# Mutating a minibinder against a nucleotidyltransferase domain-containing protein from Eubacteriales

Target sequence: MNLDLLPVSDISTLTLPKRFPEALQEALTKIDAHHKEMGLVYVCLFGSAARGEAEFGSDLDLLLLTNSESEKEVRLKVLEYEIGDDTSYVPVQVTVRRLCRFLDPESDVCGFNASIAPDLIVLRRYDDDSL

Starting minibinder: GEDEKMTKKEKLKLLFDNFRRRIAKQFYRLIVALPVMMKKLQKKMKKMKKKGSDDDESEIRKKMKQFIEFLFDGLESLMMIVIKMLRRFKKIMR

A model of the two together, with the target as the first chain:
């Protein structure tokens, strides 16, 4: 999987149910504000929302790919900053993975990474540290 | 809109409905993974039978560690769902 080849998509290009764009934007605004502390490289959409198949009651599934040594510490920051906890009542689900683990086929023990890879939409790429 | 004026009862209903669905979805993902893990273990065991047992204990130990890590990651995900539900519950009740 080569995430650098995927274009960065804007929320306006997505086919989403009522309130999903607002909930996604609220989550992304908080992610943008804290991405350096969380060591984030990519933020991706997957699942039914990424396939354009989301309906009322569907989850909004986000994948946060981090260079942090500790996924647990990043998950705690997701909780601390209330990412995905807004009042829009859209069920936002945030999944955190280390980028190196996500890209390693041997780490995909149960095929989860392979199952979501065809649908991934990149919403953020924070690769500006090359400065 | 009418969403801005939701009652406490309506907020709680949505919270618990979302919580139940997220928990069920997470359990379903774990259950779908079990057959995949079993197939991988069976393939590795068949290979060790053909070659003998020179590295069989090390490879089995490696696969078991990977499986245990997967289970702990799933457990952490479930804990995150519970914590978010409780935080939202507190906010609604205040």
């Amino acid at each position: 999987m080569n995430l650098d080849l995927l274009p960065v998509s804007d929320i306006s290009t997505l086919t989403l149910p009522k309130r999903f764009p607002e909930a996604l934007q609220e989550a992304l605004t908080k992610i943008d504000a804290h991405h350096k502390e969380m060591g984030l490289v990519y933020v991706c959409l997957f699942g039914s929302a990424a396939r354009g198949e989301a309906e009322f009651g569907s989850d909004l599934d986000l994948l946060l790919l981090t260079n942090s040594e500790s996924e647990k510490e990043v998950r705690l920051k997701v909780l601390e900053y209330e990412i995905g906890d807004d009042t829009s009542y859209v069920p936002v689900q945030v999944t955190v993975r280390r980028l190196c683990r996500f890209l390693d086929p041997e780490s995909d023990v149960c095929g989860f990474n392979a199952s979501i890879a065809p649908d991934l939409i990149v919403l953020r790429r924070y690769d500006d540290d090359s400065l | 809109g009418e969403d801005e004026k939701m009652t406490k009862k309506e907020k709680l209903k949505l919270l618990f409905d979302n919580f139940r669905r997220r928990i069920a979805k997470q359990f379903y993902r774990l259950i779908v993974a079990l057959p995949v893990m079993m197939k991988k273990l069976q393939k590795k065991m068949k290979k060790m039978k053909k070659k003998g047992s020179d590295d069989d204990e090390s490879e089995i130990r490696k696969k078991m560690k990977q499986f245990i890590e997967f289970l702990f990651d799933g457990l952490e995900s479930l804990m995150m769902i519970v914590i978010k539900m409780l935080r939202r519950f507190k906010k609604i009740m205040r």

All structures and changes in binding described here were predicted by computation, and none was measured.

## N18Y+Q66N+F70W

In the binder's first helix, Asn18 rested against target Pro91; in its second, Gln66 and Phe70 lay against target Val109 and Cys110, respectively. The variant came out behind in the prediction, and the starting sequence remained the working design. The complex could not be modelled reliably, so crowding by the larger aromatic side chains was only a guess.

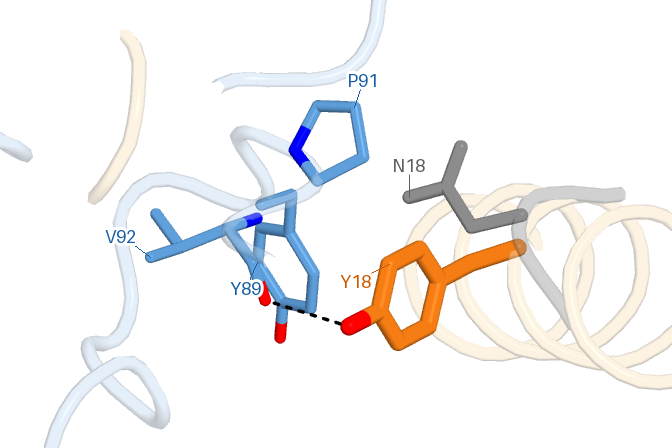
N18Y near target Tyr89, Pro91 and Val92, with the old side chain gray, the new one orange and the target blue. Here and below, any dashes link polar atoms that lie close in one sampled model; some don't hold up in repeat predictions, and the text doesn't count them.

## Q66H+K84Q

On the second helix, Gln66 touched target Val109, while Lys84 lay against target Leu79 and Asp85 and hydrogen-bonded to the Ile83 backbone. Predicted affinity rose, and this variant became the working design. His66 settled against the target's Glu106 and Ser107, and Gln84 hydrogen-bonded to its Asp85. Either the ring's packing or the amide's hydrogen bond could have helped.

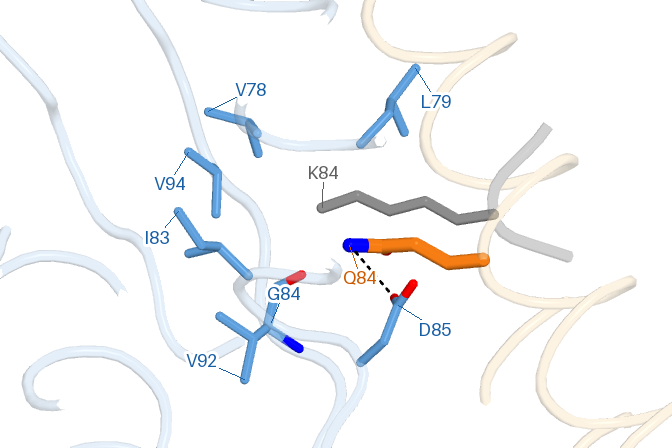
K84Q among target Leu79, Ile83, Asp85 and Val92.

## R21K+I81V

Binder Arg21 donated a hydrogen bond to the backbone of target Gly57, and Ile81 grazed target Gln93. With both shortened, predicted affinity was lower, and the pair was dropped. Lys21 only brushed Gly57, while Val81 had no lasting contact. Lost reach at either site might have mattered.

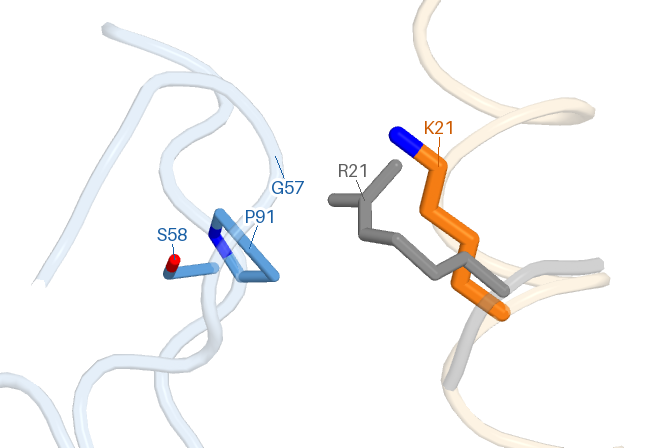
R21K beside target Gly57, Ser58 and Pro91.

## E69Q+S77Q+R88Q

Along the second helix, Glu69 formed a salt bridge with target Arg101, and Ser77 just reached target Gln93. Arg88 paired with target Asp86, lay against Asp85 and Tyr89, and hydrogen-bonded to the Gly84 and Val90 backbones.

The variant came out ahead in the prediction, and all three glutamines were carried forward. Gln69 still leaned on Arg101, while Gln77 and Gln88 hydrogen-bonded to the backbones of target Val94 and Asp86, respectively. Glutamine's longer reach at 77, onto a target strand, may have outweighed the lost salt bridges, though it was not tested alone.

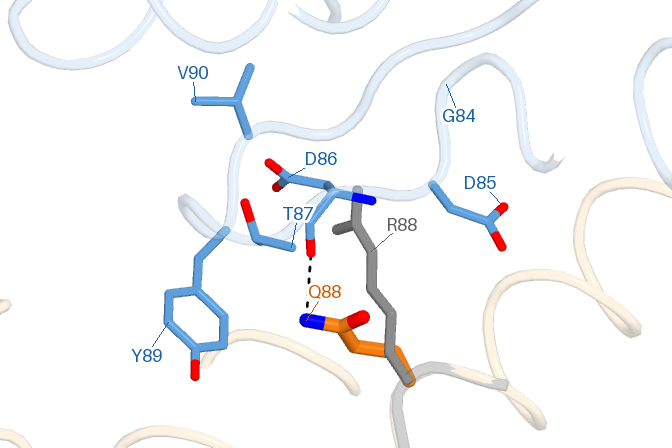
R88Q by target Gly84, Asp85, Asp86, Tyr89 and Val90.

## F67N+R87E

Binder Phe67 sat at the edge of target Val109, and Arg87 made a salt bridge with target Asp85 and a hydrogen bond to the Leu79 backbone. Predicted affinity fell sharply, and the variant was discarded. No trustworthy complex emerged. Glu87 would presumably have faced repulsion from target Glu82 and Asp85, and Asn67 removed a large hydrophobic side chain that might have supported the binder's fold.

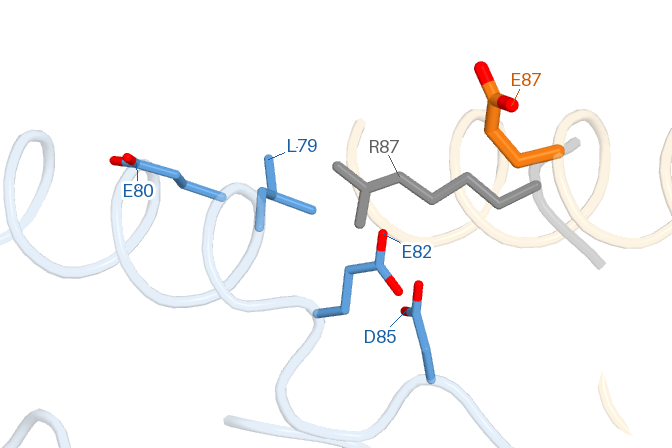
R87E near target Leu79, Glu82 and Asp85, with the variant laid onto the earlier design's pose.

## Q26S+V36Y+Q77Y

First-helix residues Gln26 and Val36 lightly touched target Gln93 and Cys110, respectively, and Gln77 held the target's Val94 backbone. This combination came out behind in the prediction and was not kept. Ser26 lost touch with the target, Tyr36 only skimmed Val109 and Cys110, and Tyr77 rested on Gln93. Giving up the backbone hydrogen bond at 77 was one plausible cost.

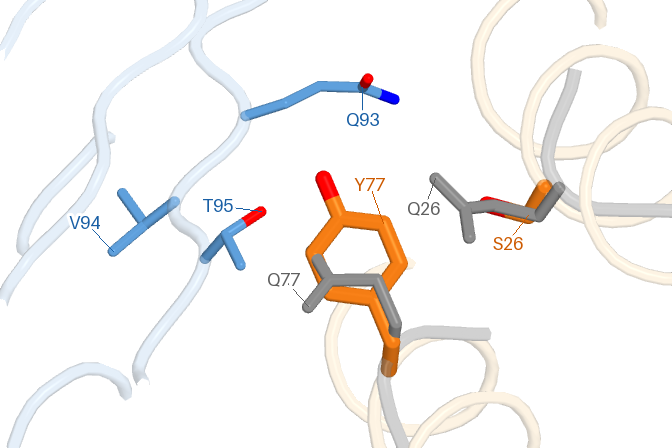
Q77Y and Q26S beside target Gln93, Val94 and Thr95.

## R22L+R87M+I92V

Binder Arg22 lay on target Pro91 and hydrogen-bonded to Gln93 and the Val92 backbone. Arg87 engaged target Leu79 and Asp85, and Ile92 grazed target Tyr89. Predicted affinity was essentially unchanged, so the working design stood. Leu22 packed against the target's Asp59 and Pro91, Met87 against its Glu82, and Val92 still grazed Tyr89. Neither arginine appeared indispensable, perhaps because new packing offset the lost polar bonds.

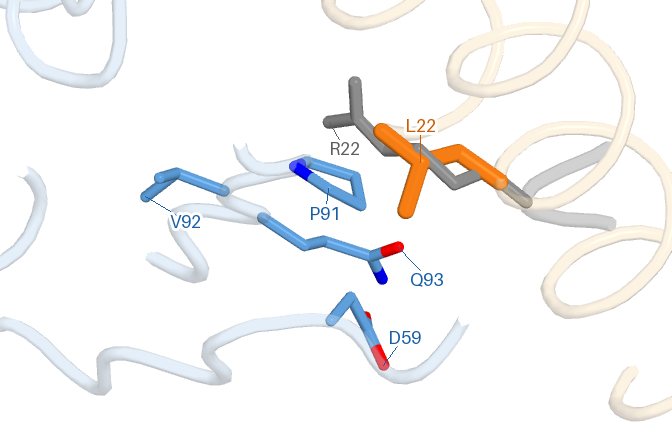
R22L near target Asp59, Pro91, Val92 and Gln93.

## L14Q+F67Y

Leu14, in the first helix, touched target Phe56 and Tyr89, while Phe67 made glancing contact with target Val109. The variant came out about level in the prediction and was set aside. Gln14 retained only Phe56, whereas Tyr67 sat more fully against Val109. A small loss and a small gain may have cancelled.

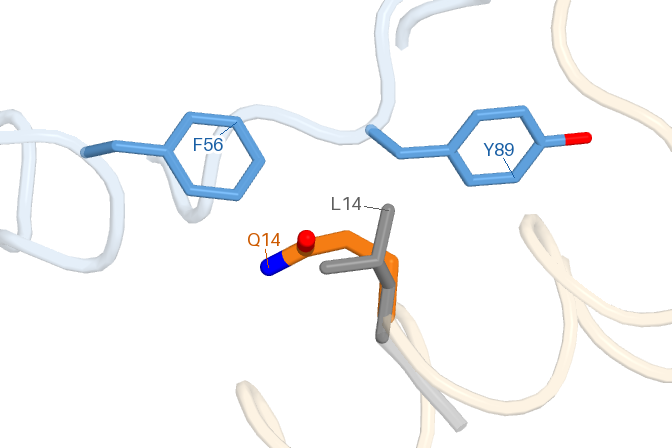
L14Q beside target Phe56 and Tyr89.

## R22G+M80N+R87V

Binder Arg22 engaged target Pro91, Val92 and Gln93, and Arg87 engaged target Leu79 and Asp85. Met80 lay across the target helix bearing Arg75, Val78 and Leu79. Predicted affinity was far lower, and the mutations were rejected. Without a dependable model of the complex, the cause remained uncertain. Asparagine was probably too short and polar for methionine's hydrophobic patch, and both glycine and valine could have weakened the binder's helices.

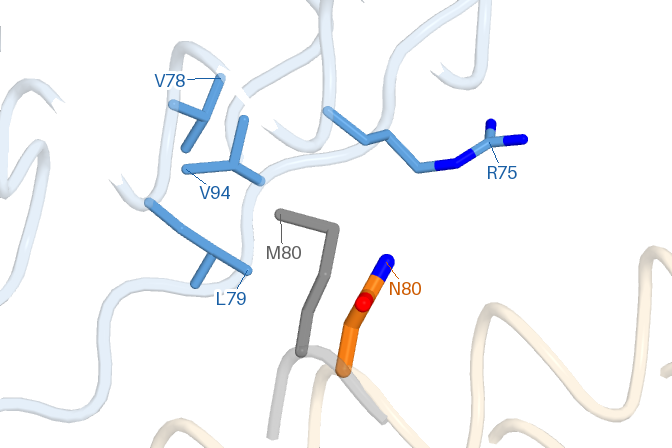
M80N near target Arg75, Val78, Leu79 and Val94.

## M37G+M48Y

Neither Met37 nor Met48, both in the first helix, had a persistent target contact in the working design. The variant came out ahead in the prediction, and both mutations were adopted. Gly37 just brushed target Val109 and Cys110, and Tyr48 made no stable contact, which did little to explain the gain. Elsewhere, binder Arg29 gained a salt bridge to target Asp61 and Lys40 a hydrogen bond to the target's Asp108 backbone, so removing bulk may have let the helix settle differently.

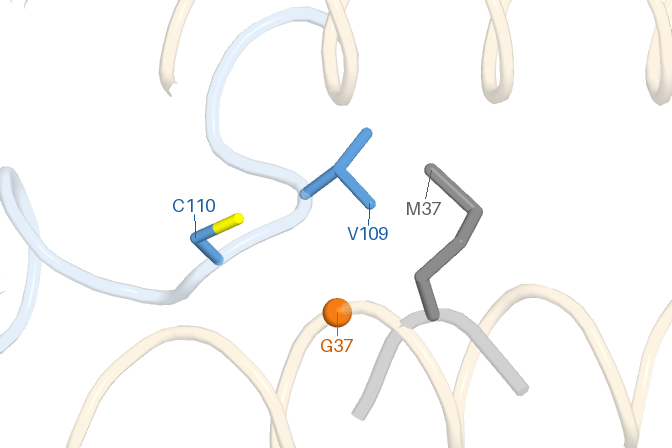
M37G beside target Val109 and Cys110.

## R21M+R22K

Binder Arg21 touched target Gly57 and bonded to its backbone, while Arg22 contacted target Pro91, Val92 and Gln93. Predicted affinity held about steady, and the working design was retained. Met21 only skimmed Gly57; Lys22 kept all of arginine's partners and added a salt bridge to target Asp86. That bridge may have compensated, or the Gly57 bond may have been worth little, which would point to I81V in the earlier R21K+I81V variant.

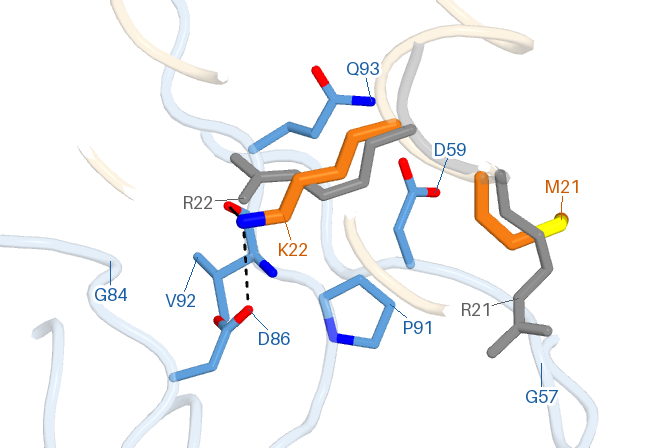
R22K and R21M among target Gly57, Asp86, Pro91, Val92 and Gln93.

## E4A+R29K+Q84I

Glu4, in the binder's N-terminal loop, grazed target Arg19 and Tyr89. Arg29 lay against target Phe46 and paired with Asp61, and Gln84 touched target Leu79 and bonded to the Ile83 backbone. Predicted affinity fell, so none of the three was kept. Ala4 lost contact, Lys29 shifted to target Phe112, and Ile84 packed against Leu79 and Asp85. The missing salt bridge at 29 and hydrogen bond at 84 were both likely suspects.

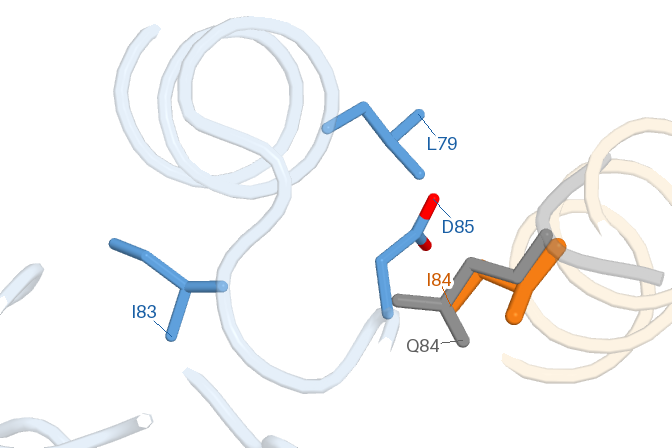
Q84I near target Leu79, Ile83 and Asp85.

## R22N+Q26E

Binder Arg22 spanned the target from Pro91 to Gln93, and Gln26, a helical turn away, just reached that same Gln93. The pair came out behind in the prediction and was abandoned. Asn22 made only faint contacts, although Glu26 hydrogen-bonded to Gln93. Binder Arg29 lost its bridge to target Asp61, and Lys40 its bond to the target's Asp108 backbone. Possibly the added negative charge suited the acidic Asp59 and Asp61 region poorly.

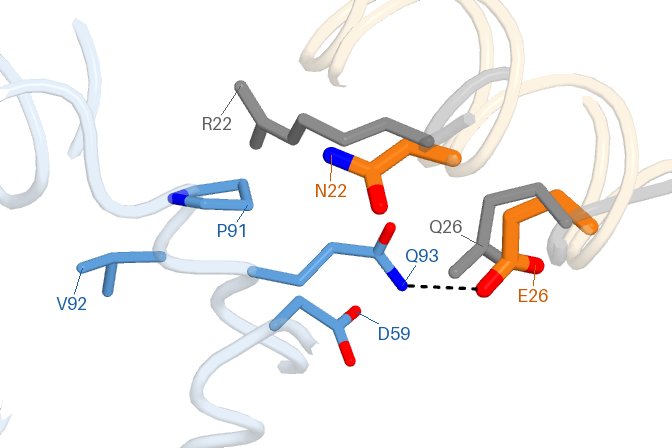
R22N and Q26E near target Asp59, Pro91, Val92 and Gln93.

## R22A+K40R+R87Q

Binder Arg22 contacted target Pro91, Val92 and Gln93, while Lys40 touched target Val109 and bonded to the Asp108 and Val109 backbones. Arg87 bonded to the target's Leu79 backbone, touched Glu82 and paired with Asp85.

Predicted affinity was higher, and this became the working design. Ala22 merely grazed Gln93, but Arg40 and Gln87 preserved their predecessors' backbone hydrogen bonds, and binder Gln84 gained one to the backbone of target Val92. Helix-friendly alanine may have made room for Gln84 to take over that partner, although the three mutations could not be separated.

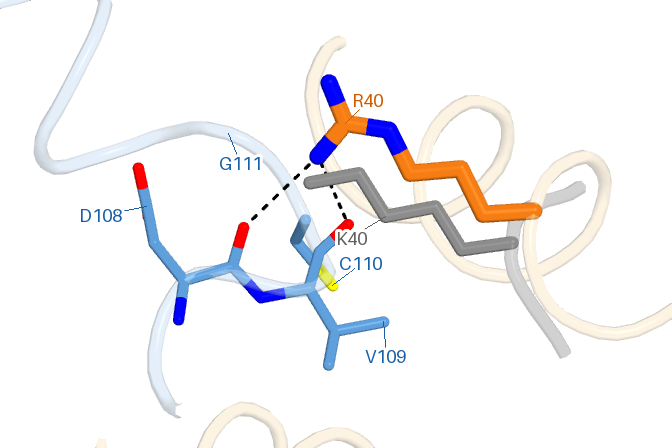
K40R beside target Asp108, Val109, Cys110 and Gly111.

## R61I+E76A+R94N

Binder Arg61, in the second helix, and Arg94, at the C-terminus, had no lasting target contacts, whereas Glu76 lay against target Arg75 and formed a salt bridge with it. There was no clear change in predicted affinity, and the variant was left aside. Ile61 and Asn94 stayed off the target, and Ala76 still touched Arg75, suggesting that the salt bridge contributed little.

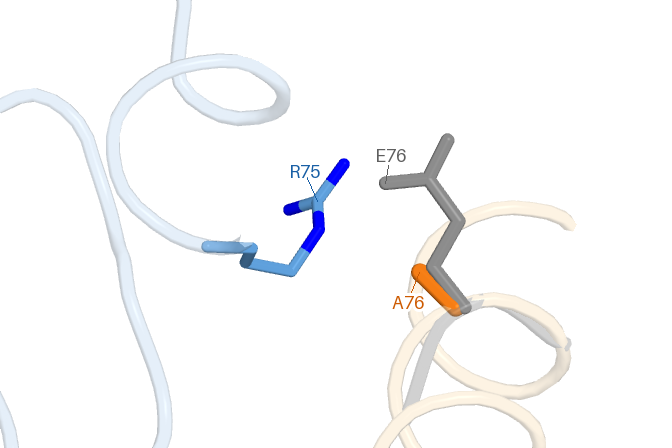
E76A beside target Arg75.

## K11W+I81N+Q84W

Lys11, in the first helix, rested on target Tyr89. In the second, Ile81 packed against target Gln93 and Gln84 bonded to the target's Val92 backbone. The variant came out far behind in the prediction and was dropped. Its binding mode could not be established. Tryptophan at 84 was plausibly too bulky to replace the amide, and asparagine at 81 may have disrupted hydrophobic packing.

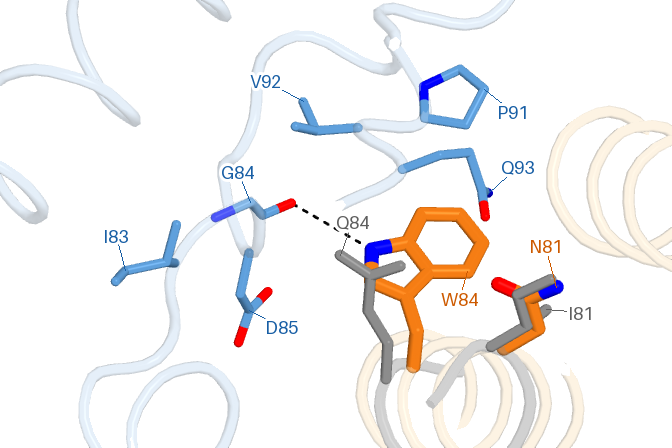
Q84W and I81N among target Ile83, Asp85, Val92 and Gln93.

## D3W+K9L+K63M

Binder Asp3 formed a salt bridge with target Arg19, Lys9 had no regular partner, and Lys63 leaned on target Val109. Predicted affinity stayed about the same, leaving the working design in place. Trp3 moved onto target Tyr89 as binder Lys11 lost contact with it, Leu9 remained uninvolved, and Met63 still touched Val109. These exchanges appeared roughly even.

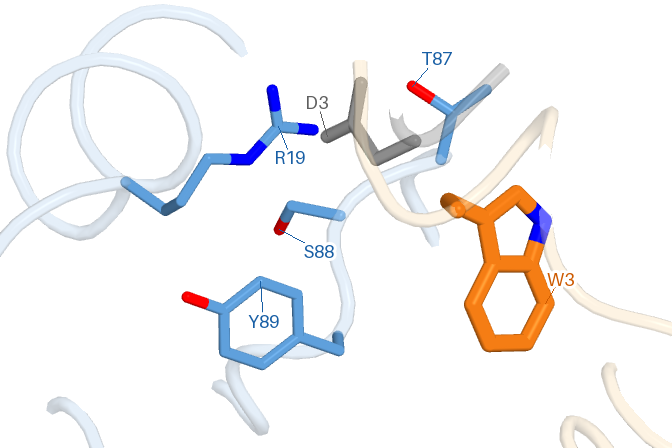
D3W near target Arg19, Ser88 and Tyr89.

## The final design and what the target wants

The best design carried R22A+M37G+K40R+M48Y+Q66H+E69Q+S77Q+K84Q+R87Q+R88Q. Its predicted affinity was far higher than that of the starting design, and its interface was modelled with confidence.

Final sequence: GEDEKMTKKEKLKLLFDNFRRAIAKQFYRLIVALPVGMKRLQKKMKKYKKKGSDDDESEIRKKMKHFIQFLFDGLEQLMMIVIQMLQQFKKIMR

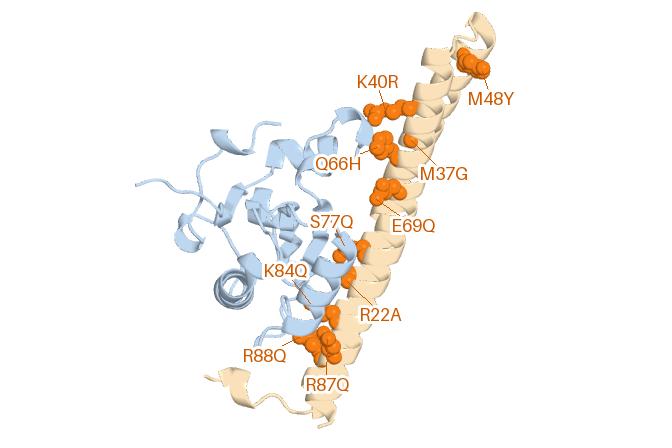
The whole final complex, with the target pale blue, the binder pale orange and side chains that differ from the start as orange spheres.

The predictions favored side chains that could hydrogen-bond to the target's exposed backbone. Binder Gln77, Gln84 and Gln87 reached target Val94, Val92 and Leu79, respectively, and Arg40 reached target Asp108 and Val109. With glutamine also at 69 and 88, neutral amides often served the second helix well where charged residues had been.

Packing supported these bonds. Binder Met80 covered target Arg75, Val78 and Leu79, and Ile81 met target Gln93, so both positions seemed to suit sizeable hydrophobic side chains. Binder His66, Phe67 and Phe70 set rings against the target stretch from Glu106 to Phe112. Charge complementarity persisted where binder Lys25 and Arg29 faced the target's Asp59 and Asp61 patch, Asp73 faced its Arg97 and Arg101, and Lys91 faced its Glu82 and Asp85. Position 22 accepted alanine, leucine or lysine, and the salt bridges from 3 and 76 looked dispensable.

The predictions disfavored variants with asparagine at 67, 80 or 81, glutamate or valine at 87, isoleucine or tryptophan at 84, tyrosine at 77, or glycine or asparagine at 22. Because every variant changed several positions, these were warnings about combinations, and no single mutation was shown to be responsible.